Client: Which surface of my target, a bacterial RNase H type-1 domain-containing protein, does this nanobody cover?

The target sequence is MKLITFTDGGSRNNPGPAAIGVIIKNETGKTLAAYGEYIGTETNNTAEYMAVISALKKARELGADTVECYMDSLLVVEQMNRRWKVKEPHLQKLFVQTWNAAAQFKKATFTHVRREKNKEADAQVNKTLDRRH

The starting nanobody is QVQLVESGGALVQPGGSLRLSCAASGFDIKNANMRWYRQAPGKEREWVAGISAGDGGSSYEDSVKGRFTISRDDARNTVYLQMNSLKPEDTAVYYCAADMLSLGSWLEFHLYWGQGTQVTVSS

Predicted structure:
């Protein structure tokens, strides 16, 4: 089964209160999961990686063997496609976690989308952060 | 030195069961994404199942779901493939693979293969 994920991660003040947003759809566009999660005080880049990790784990739980991941983080996309090196130690640890989560699939792909195409995931981040006030 | 040694391949009748083992040395399997592949004569090697380094989550190719189970024993440094309800189309050489990253000044990617074990399902 192929699943399609949309993820977003964000931090207020960067670093600051941070959350992830995850939307998972099947091939017909039906939403199978939609959630946000507060992740404490983190940077935007940490939140973006953590969102992808969460989506990959959820997609496995939903029975995917192929996953197409979309996100508005060029850094995460380029690093996961091995076009950019991961030099910061804390991002290296997150990269390893993401790689391990992705490696269990028959196929996992990472594609950048503009923010306008990622609104549902962004809404989960904002909803989660707004609830923390 | 990294080494993967598969065992447990045999000739079985359709509907039978086998348990394959992959003994690893030179690294801790908890730090690797361990995977089983198979290759039938004249075909390309195909992914069968995987178990994640981190949380130990598992996934399966659709044709083996519900019949095969991947597991690992960190204390014995061994990965297993329990194969039930075997079919003639499961006949192949089964390979264990370890996919891991090591942290250093930069990320290093490593992929290791075993030599394979033959599974034959025939009347």
């Amino acid at each position: 089964m192929k699943l399609i994920t949309f993820t977003d991660g964000g931090s207020r003040n960067n670093p600051g209160p941070a959350a992830i947003g995850v939307i998972i759809k099947n091939e017909t566009g039906k939403t199978l999961a939609a959630y946000g999660e507060y992740i404490g005080t983190e940077t935007n880049n940490t939140a973006e990686y953590m969102a992808v990790i969460s989506a990959l784990k959820k997609a496995r739980e939903l029975g995917a063997d192929t996953v197409e991941c979309y996100m508005d983080s060029l850094l995460v996309v380029e690093q996961m496609n091995r076009r950019w090196k991961v030099k910061e130690p804390h991002l290296q640890k997150l990269f390893v976690q993401t790689w391990n989560a992705a490696a269990q699939f028959k196929k996992a792909t990472f594609t950048h989308v503009r923010r306008e195409k990622n609104k549902e995931a962004d809404a989960q981040v904002n909803k989660t952060l707004d609830r923390r006030h | 030195q990294v080494q993967l040694v598969e065992s447990g391949g045999a000739l079985v009748q359709p509907g039978g069961s086998l348990r394959l083992s992959c003994a690893a040395s030179g690294f801790d399997i908890k730090n690797a994404n361990m995977r089983w592949y198979r290759q039938a004569p004249g075909k390309e090697r195909e992914w069968v199942a995987g178990i994640s380094a981190g949380d130990g989550g598992s996934s399966y190719e659709d044709s083996v779901k519900g019949r095969f189970t991947i597991s690992r024993d960190d204390a014995r440094n061994t990965v297993y493939l329990q194969m039930n309800s075997l079919k003639p189309e499961d006949t192949a050489v089964y390979y264990c693979a370890a996919d891991m990253l090591s942290l250093g000044s930069w990320l290093e990617f490593h992929l290791y293969w075993g030599q394979g074990t033959q599974v034959t399902v025939s009347s």

Consultant: Mainly the target helix from Gln92 to Gln104, with its flanking loops and part of a neighbouring helix. Numbering runs sequentially along each chain, without an antibody scheme. Every structure and binding effect here is computed, and none is measured. Each mutant is compared with the parent, the best design so far.

Client: Nanobody framework residue Arg35 hydrogen-bonds to the backbone of target Ala103. Should p.Arg35Phe go into the affinity-maturation round?

Consultant: No; it is predicted to undermine binding severely. The mutant has no reliable docked arrangement, so I can only infer that a rigid aromatic ring fits poorly where the flexible, polar arginine sits.

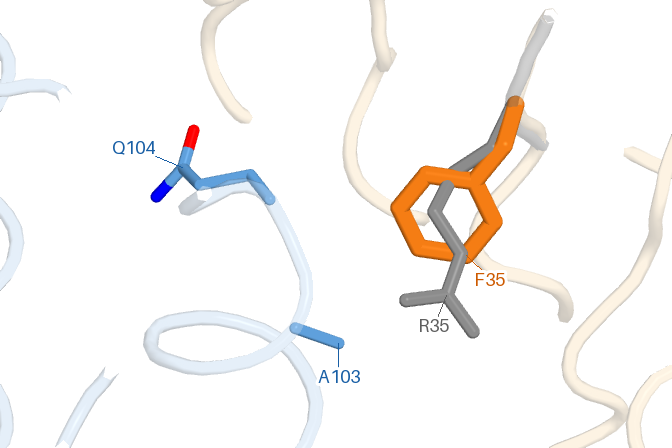
The p.Arg35Phe mutant is overlaid on the parent's pose, with the old side chain gray, the new one orange and target Ala103 and Gln104 blue. Dashes in these pictures mark polar contacts in a single prediction; only those that persist from model to model count as bonds in the text.

Client: In CDR1, Asn33 hydrogen-bonds to target Asn100 and rests against it and Ala103. What is the expected outcome of p.Asn33His?

Consultant: Likely comparable to the parent, which stays. Histidine keeps those contacts and adds target Trp99. Elsewhere, polar links form to target Arg82 and Val86 while others to Arg60, Ala103 and Gln104 disappear, so the changes may cancel.

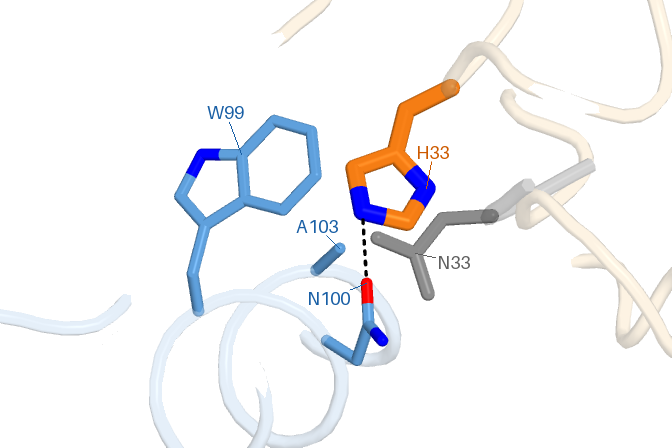
The p.Asn33His mutation is shown with target Trp99, Asn100 and Ala103.

Client: My budget covers only predicted improvements. Does p.Asn33Lys + p.Ser59Tyr qualify? It replaces that same asparagine and a CDR2 serine bonded to the backbone of target Gln104.

Consultant: It doesn't; predicted binding falls sharply, and no dependable pose emerges. Two larger side chains may crowd these small polar sites, but their effects cannot be separated.

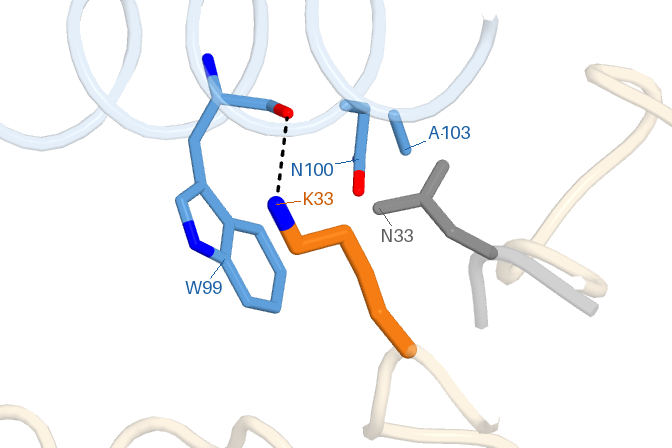
The p.Asn33Lys mutation is shown with target Trp99, Asn100 and Ala103.

Client: Gly54 in CDR2 just grazes target Asn100. Should p.Gly54Tyr go into the maturation round?

Consultant: Yes; it is predicted to boost binding, and this mutant becomes the parent. The tyrosine lies against target Ile53, Lys57, Gln97, Asn100 and Ala101. Its broad ring probably covers surface across both helices that glycine leaves bare.

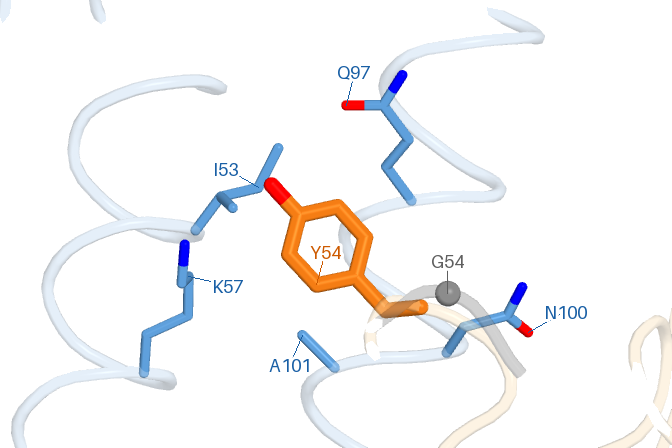
The p.Gly54Tyr mutation appears among target Ile53, Lys57, Gln97, Asn100 and Ala101.

Client: Nanobody Arg35 now touches target Ala103 as well as bonding to its backbone, and CDR2 Gly57 skims target Arg60 and Gln104. What do you expect from p.Arg35Phe + p.Gly57Asp?

Consultant: Binding is predicted to be greatly impaired, with no trustworthy placement. Since p.Arg35Phe fares similarly alone, it could account for this, leaving the aspartate's effect unknown.

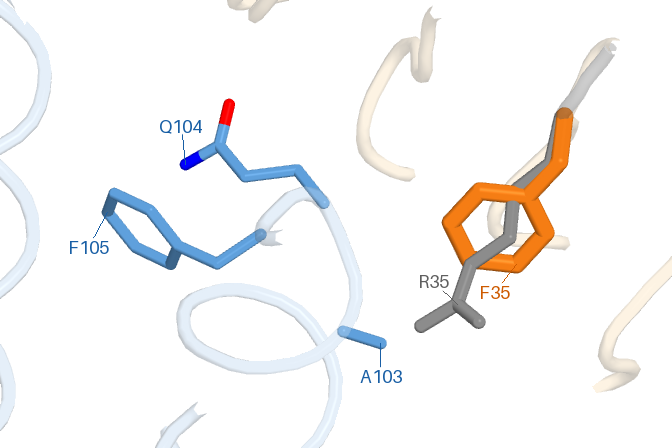
The p.Arg35Phe mutation is overlaid on the parent's pose beside target Ala103, Gln104 and Phe105.

Client: Ser105 in CDR3 has no consistent contact with the target. Does p.Ser105Ile qualify for my budget?

Consultant: It qualifies; predicted binding goes up, and the mutation joins the parent. The isoleucine's backbone hydrogen-bonds to target Gln92. Elsewhere, nanobody Tyr54, Ser58 and Lys65 gain contacts with target Gln104, Arg60 and Asp65, respectively. Some contacts go, including the bond from nanobody Arg35, which therefore looks dispensable. Isoleucine may help by shaping the loop, since its side chain shows no new packing.

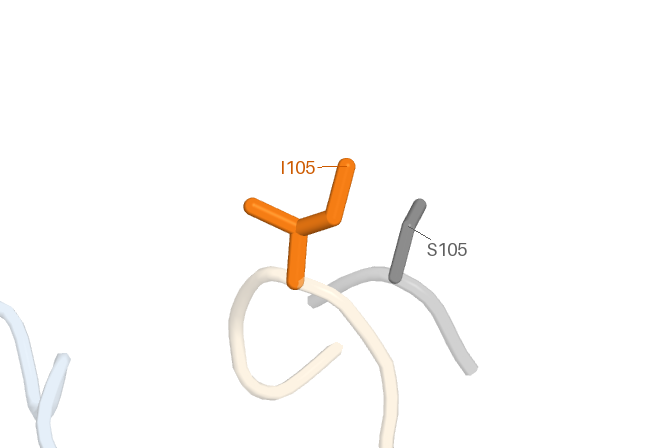
The p.Ser105Ile mutation is shown with no target residue near enough to draw.

Client: Given that backbone bond from nanobody Ile105 to target Gln92, should p.Ile105Trp go into the round?

Consultant: No; it is predicted to undermine binding. Tryptophan only brushes target Gln92, and nanobody Tyr54 loses its contact with target Gln104. The bulky ring may shift the loop without finding a surface to cover.

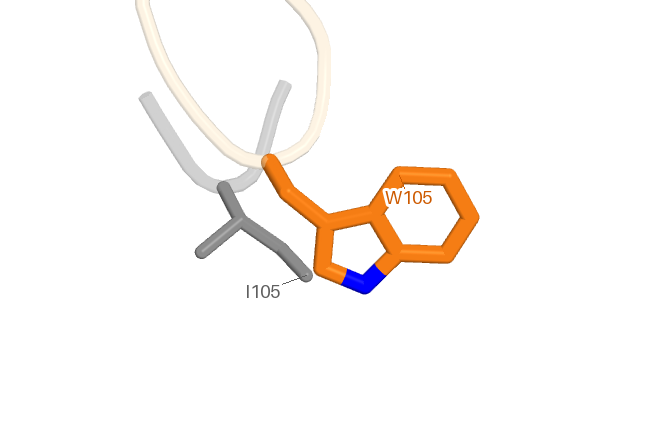
The p.Ile105Trp mutation is shown with no target residue within drawing range.

Client: CDR2 Ala53 touches target Asn100, while CDR3 Phe109 nestles against target Arg82, Phe95 and Trp99. How should p.Ala53Gly + p.Phe109Pro compare with the parent?

Consultant: Expected binding is far weaker, and the complex cannot be placed with confidence. Removing a ring from that aromatic patch is a plausible cause, although either mutation could also disturb its loop's backbone.

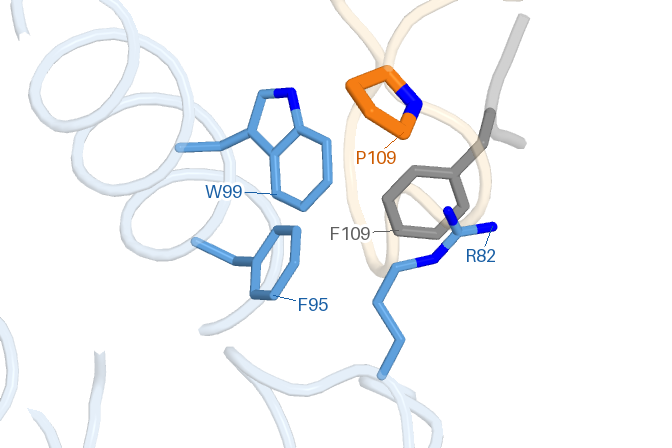
The p.Phe109Pro mutation is overlaid on the parent's pose beside target Arg82, Phe95 and Trp99.

Client: Nanobody Tyr54 currently contacts target Ile53, Asn100, Ala101 and Gln104. Does p.Tyr54Gly earn a place in the budget?

Consultant: It doesn't; predicted binding drops steeply. Glycine makes no lasting contact, and nanobody Ser52, Lys65 and Leu103 lose their links to target Asn100, Asp65 and Gln92, respectively. This suggests that the ring also steadies the wider interface.

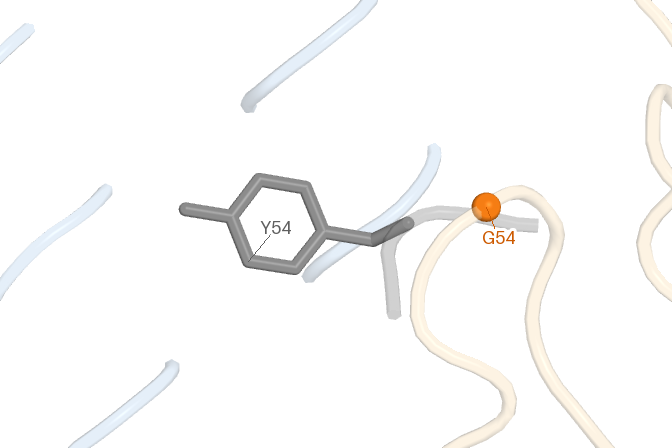
For p.Tyr54Gly, the parent is overlaid on the mutant's pose, with no target residue close enough to draw.

Client: Ser52 in CDR2 bonds to the backbone of target Asn100 and sits against Ala103 and Gln104. Should p.Ser52Arg go forward?

Consultant: No; it is predicted to weaken binding greatly. Arginine still touches target Ala103 and Gln104 and bonds to the latter, but the Asn100 backbone bond is gone. Nanobody Asn33 and Ala53 also trade contacts with target Asn100 for Trp99. A long side chain probably displaces its neighbours where serine fits closely.

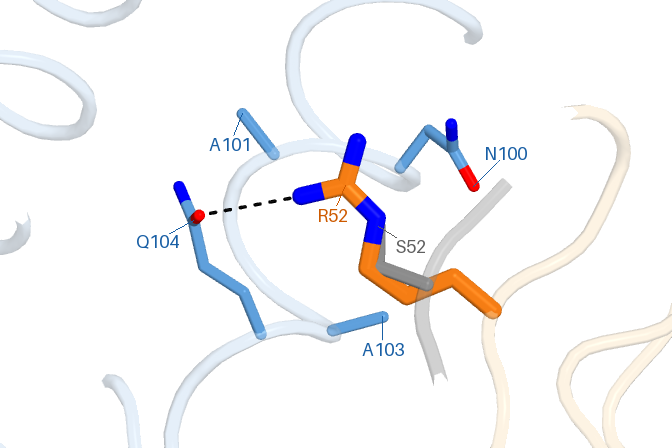
The p.Ser52Arg mutation is shown with target Asn100, Ala101, Ala103 and Gln104.

Client: Leu107 in CDR3 lies against target Val86, Gln92 and Phe95. What is the expected result of p.Leu107Gly?

Consultant: Binding is modelled as heavily impaired. Glycine holds none of those contacts, probably leaving a largely hydrophobic site empty and the loop looser.

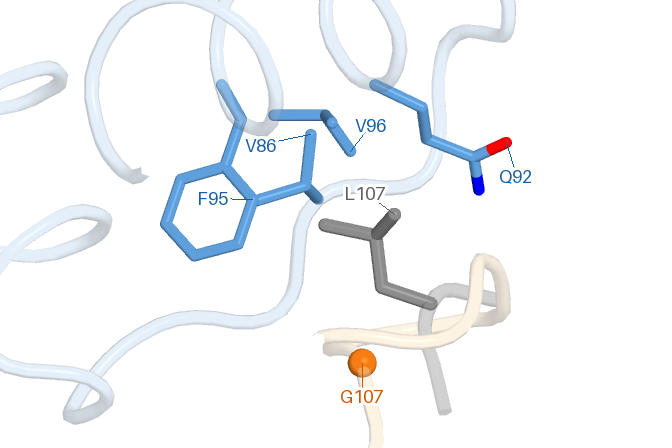
The p.Leu107Gly mutation is shown with target Val86, Gln92, Phe95 and Val96.

Client: Nanobody Ser59 now makes only glancing contact with target Arg60 and Ala103 through Lys106. Does p.Ser59Met qualify for funding?

Consultant: It doesn't; predicted binding goes down. Yet methionine presses against target Arg60, Asp65, Gln104 and Phe105, and nanobody Tyr54 gains target Lys57. The added contacts don't explain the loss, though covering charged groups with a nonpolar chain may be costly.

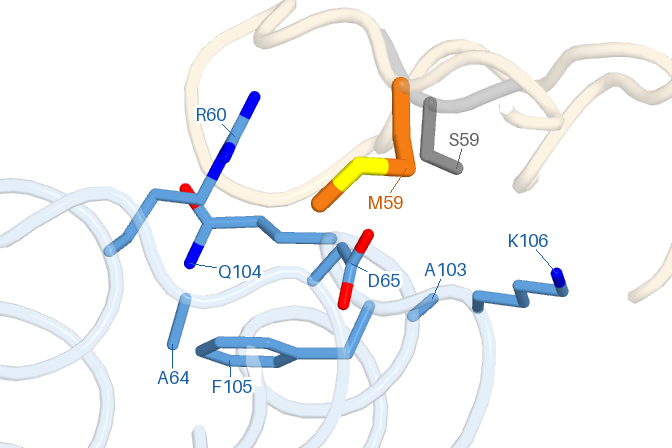
The p.Ser59Met mutation appears with target residues including Arg60, Asp65, Gln104 and Phe105.

Client: The backbone of CDR2 Ser58 bonds to target Arg60, and nanobody Leu107 covers target Val86, Gln92 and Phe95. Should p.Ser58Pro + p.Leu107Ile go into the round?

Consultant: Yes; the pair is predicted to boost binding, and both enter the parent. Proline keeps the Arg60 bond. Isoleucine keeps leucine's partners and adds a backbone-to-backbone hydrogen bond with target Val86, while the backbone of nanobody Gly104 bonds to target Gln92. Proline and beta-branched isoleucine both restrict backbone motion and may hold their loops in suitable shapes, but neither can take the credit alone.

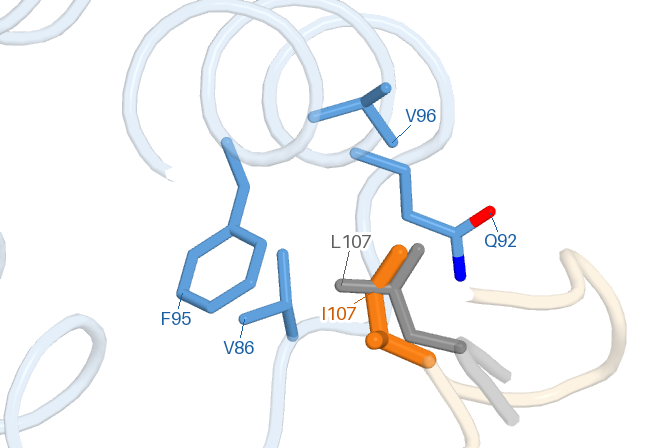
The p.Leu107Ile mutation is shown with target Val86, Gln92, Phe95 and Val96.

Client: Nanobody Ala53 rests on target Asn100, and nanobody Ile105 now only skirts target Val86, Lys87 and Gln92. What is the outlook for p.Ala53His + p.Ile105Asp?

Consultant: Predicted binding is much poorer than the parent's. Histidine touches and hydrogen-bonds to target Asn100, while aspartate stays peripheral. However, nanobody Ser52 loses target Ala103 and Gln104, and nanobody Tyr54 loses target Ala101. Histidine may wedge CDR2 away, or aspartate may alter CDR3.

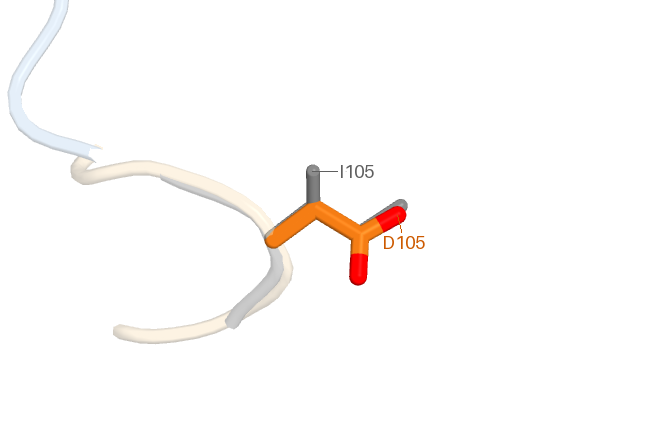
The p.Ile105Asp mutation is shown with no target residue near enough to include.

Client: CDR2 Asp55 lightly touches target Gln104, and nanobody Ile107 has its Val86 backbone bond and hydrophobic site on the target. Does p.Asp55Thr + p.Ile107His make the budget?

Consultant: It doesn't; computed binding falls a long way. Threonine bonds to target Gln104, but histidine moves to target Arg82, Trp84 and Lys85, bonding to the Arg82 backbone. Nanobody Gly104 loses its bond, and nanobody Asp62 loses a salt bridge with target Lys106. The polar ring may suit the hydrophobic site poorly, though threonine could contribute.

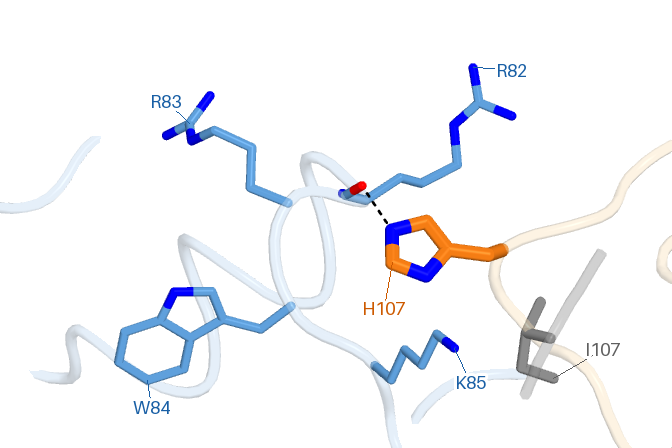
For p.Ile107His, the parent is overlaid on the mutant's pose near target Arg82, Arg83, Trp84 and Lys85.

Client: Trp106 in CDR3 leans on target Lys85 and Lys87. Should p.Trp106Tyr go into the round?

Consultant: Optional; predicted binding seems unaffected, so the parent keeps tryptophan. Tyrosine meets the same lysines, suggesting that either ring can lie along their side chains.

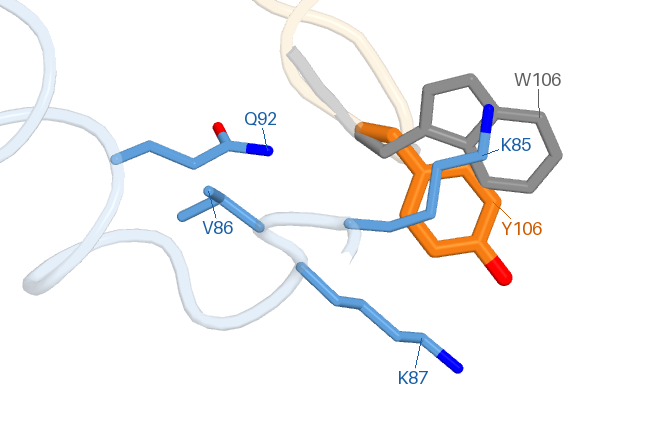
The p.Trp106Tyr mutation is shown with target Lys85, Val86, Lys87 and Gln92.

Client: Nanobody Ile107 still contacts target Val86, Gln92 and Phe95, with its backbone bond intact. What outcome do you expect for p.Ile107Met?

Consultant: Binding is predicted to be strongly impaired. Methionine touches the same residues but loses the backbone bond. Contacts shift elsewhere too: target Lys106 switches from nanobody Asp62 to Glu61, and nanobody Tyr54 loses target Gln104. Hydrophobicity alone appears insufficient, and a flexible, unbranched chain may position the loop less well.

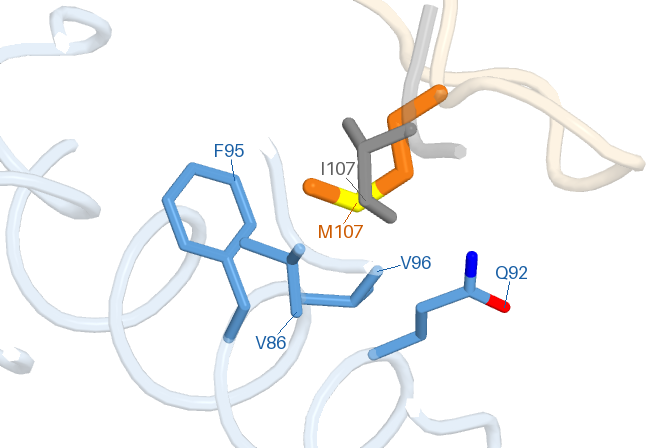
The p.Ile107Met mutation is shown with target Val86, Gln92, Phe95 and Val96.

Client: Which design ranks best overall?

Consultant: The one carrying p.Gly54Tyr + p.Ser58Pro + p.Ser105Ile + p.Leu107Ile. Its predicted binding is far better than the starting nanobody's, and its interface is modelled with confidence.

Its sequence is QVQLVESGGALVQPGGSLRLSCAASGFDIKNANMRWYRQAPGKEREWVAGISAYDGGPSYEDSVKGRFTISRDDARNTVYLQMNSLKPEDTAVYYCAADMLSLGIWIEFHLYWGQGTQVTVSS

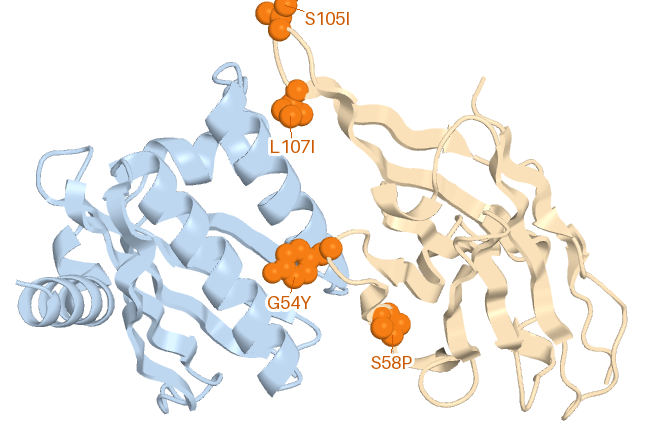
The whole final complex shows the target in pale blue and the nanobody in pale orange, with side chains that differ from the start as orange spheres.

Client: What does this target want from a binder?

Consultant: The predictions favor hydrophobic CDR3 side chains over target Val86, Phe95, Val96 and Trp99, supplied by nanobody Leu101, Ile107 and Phe109. Within that loop, they favor a branched aliphatic residue at 107, isoleucine over serine or tryptophan at 105, and either tryptophan or tyrosine at 106.

Around target Asn100 to Gln104, they favor a small hydrogen-bonding serine at nanobody position 52, a tyrosine ring at 54, and asparagine or histidine at 33. Nanobody Pro58 is supported only together with Ile107.

On the nanobody, they argue against glycine at 54 or 107, methionine at 59 or 107, arginine at 52 and phenylalanine at 35. Extra contacts alone do not ensure better predicted binding, especially when neighbouring residues lose theirs.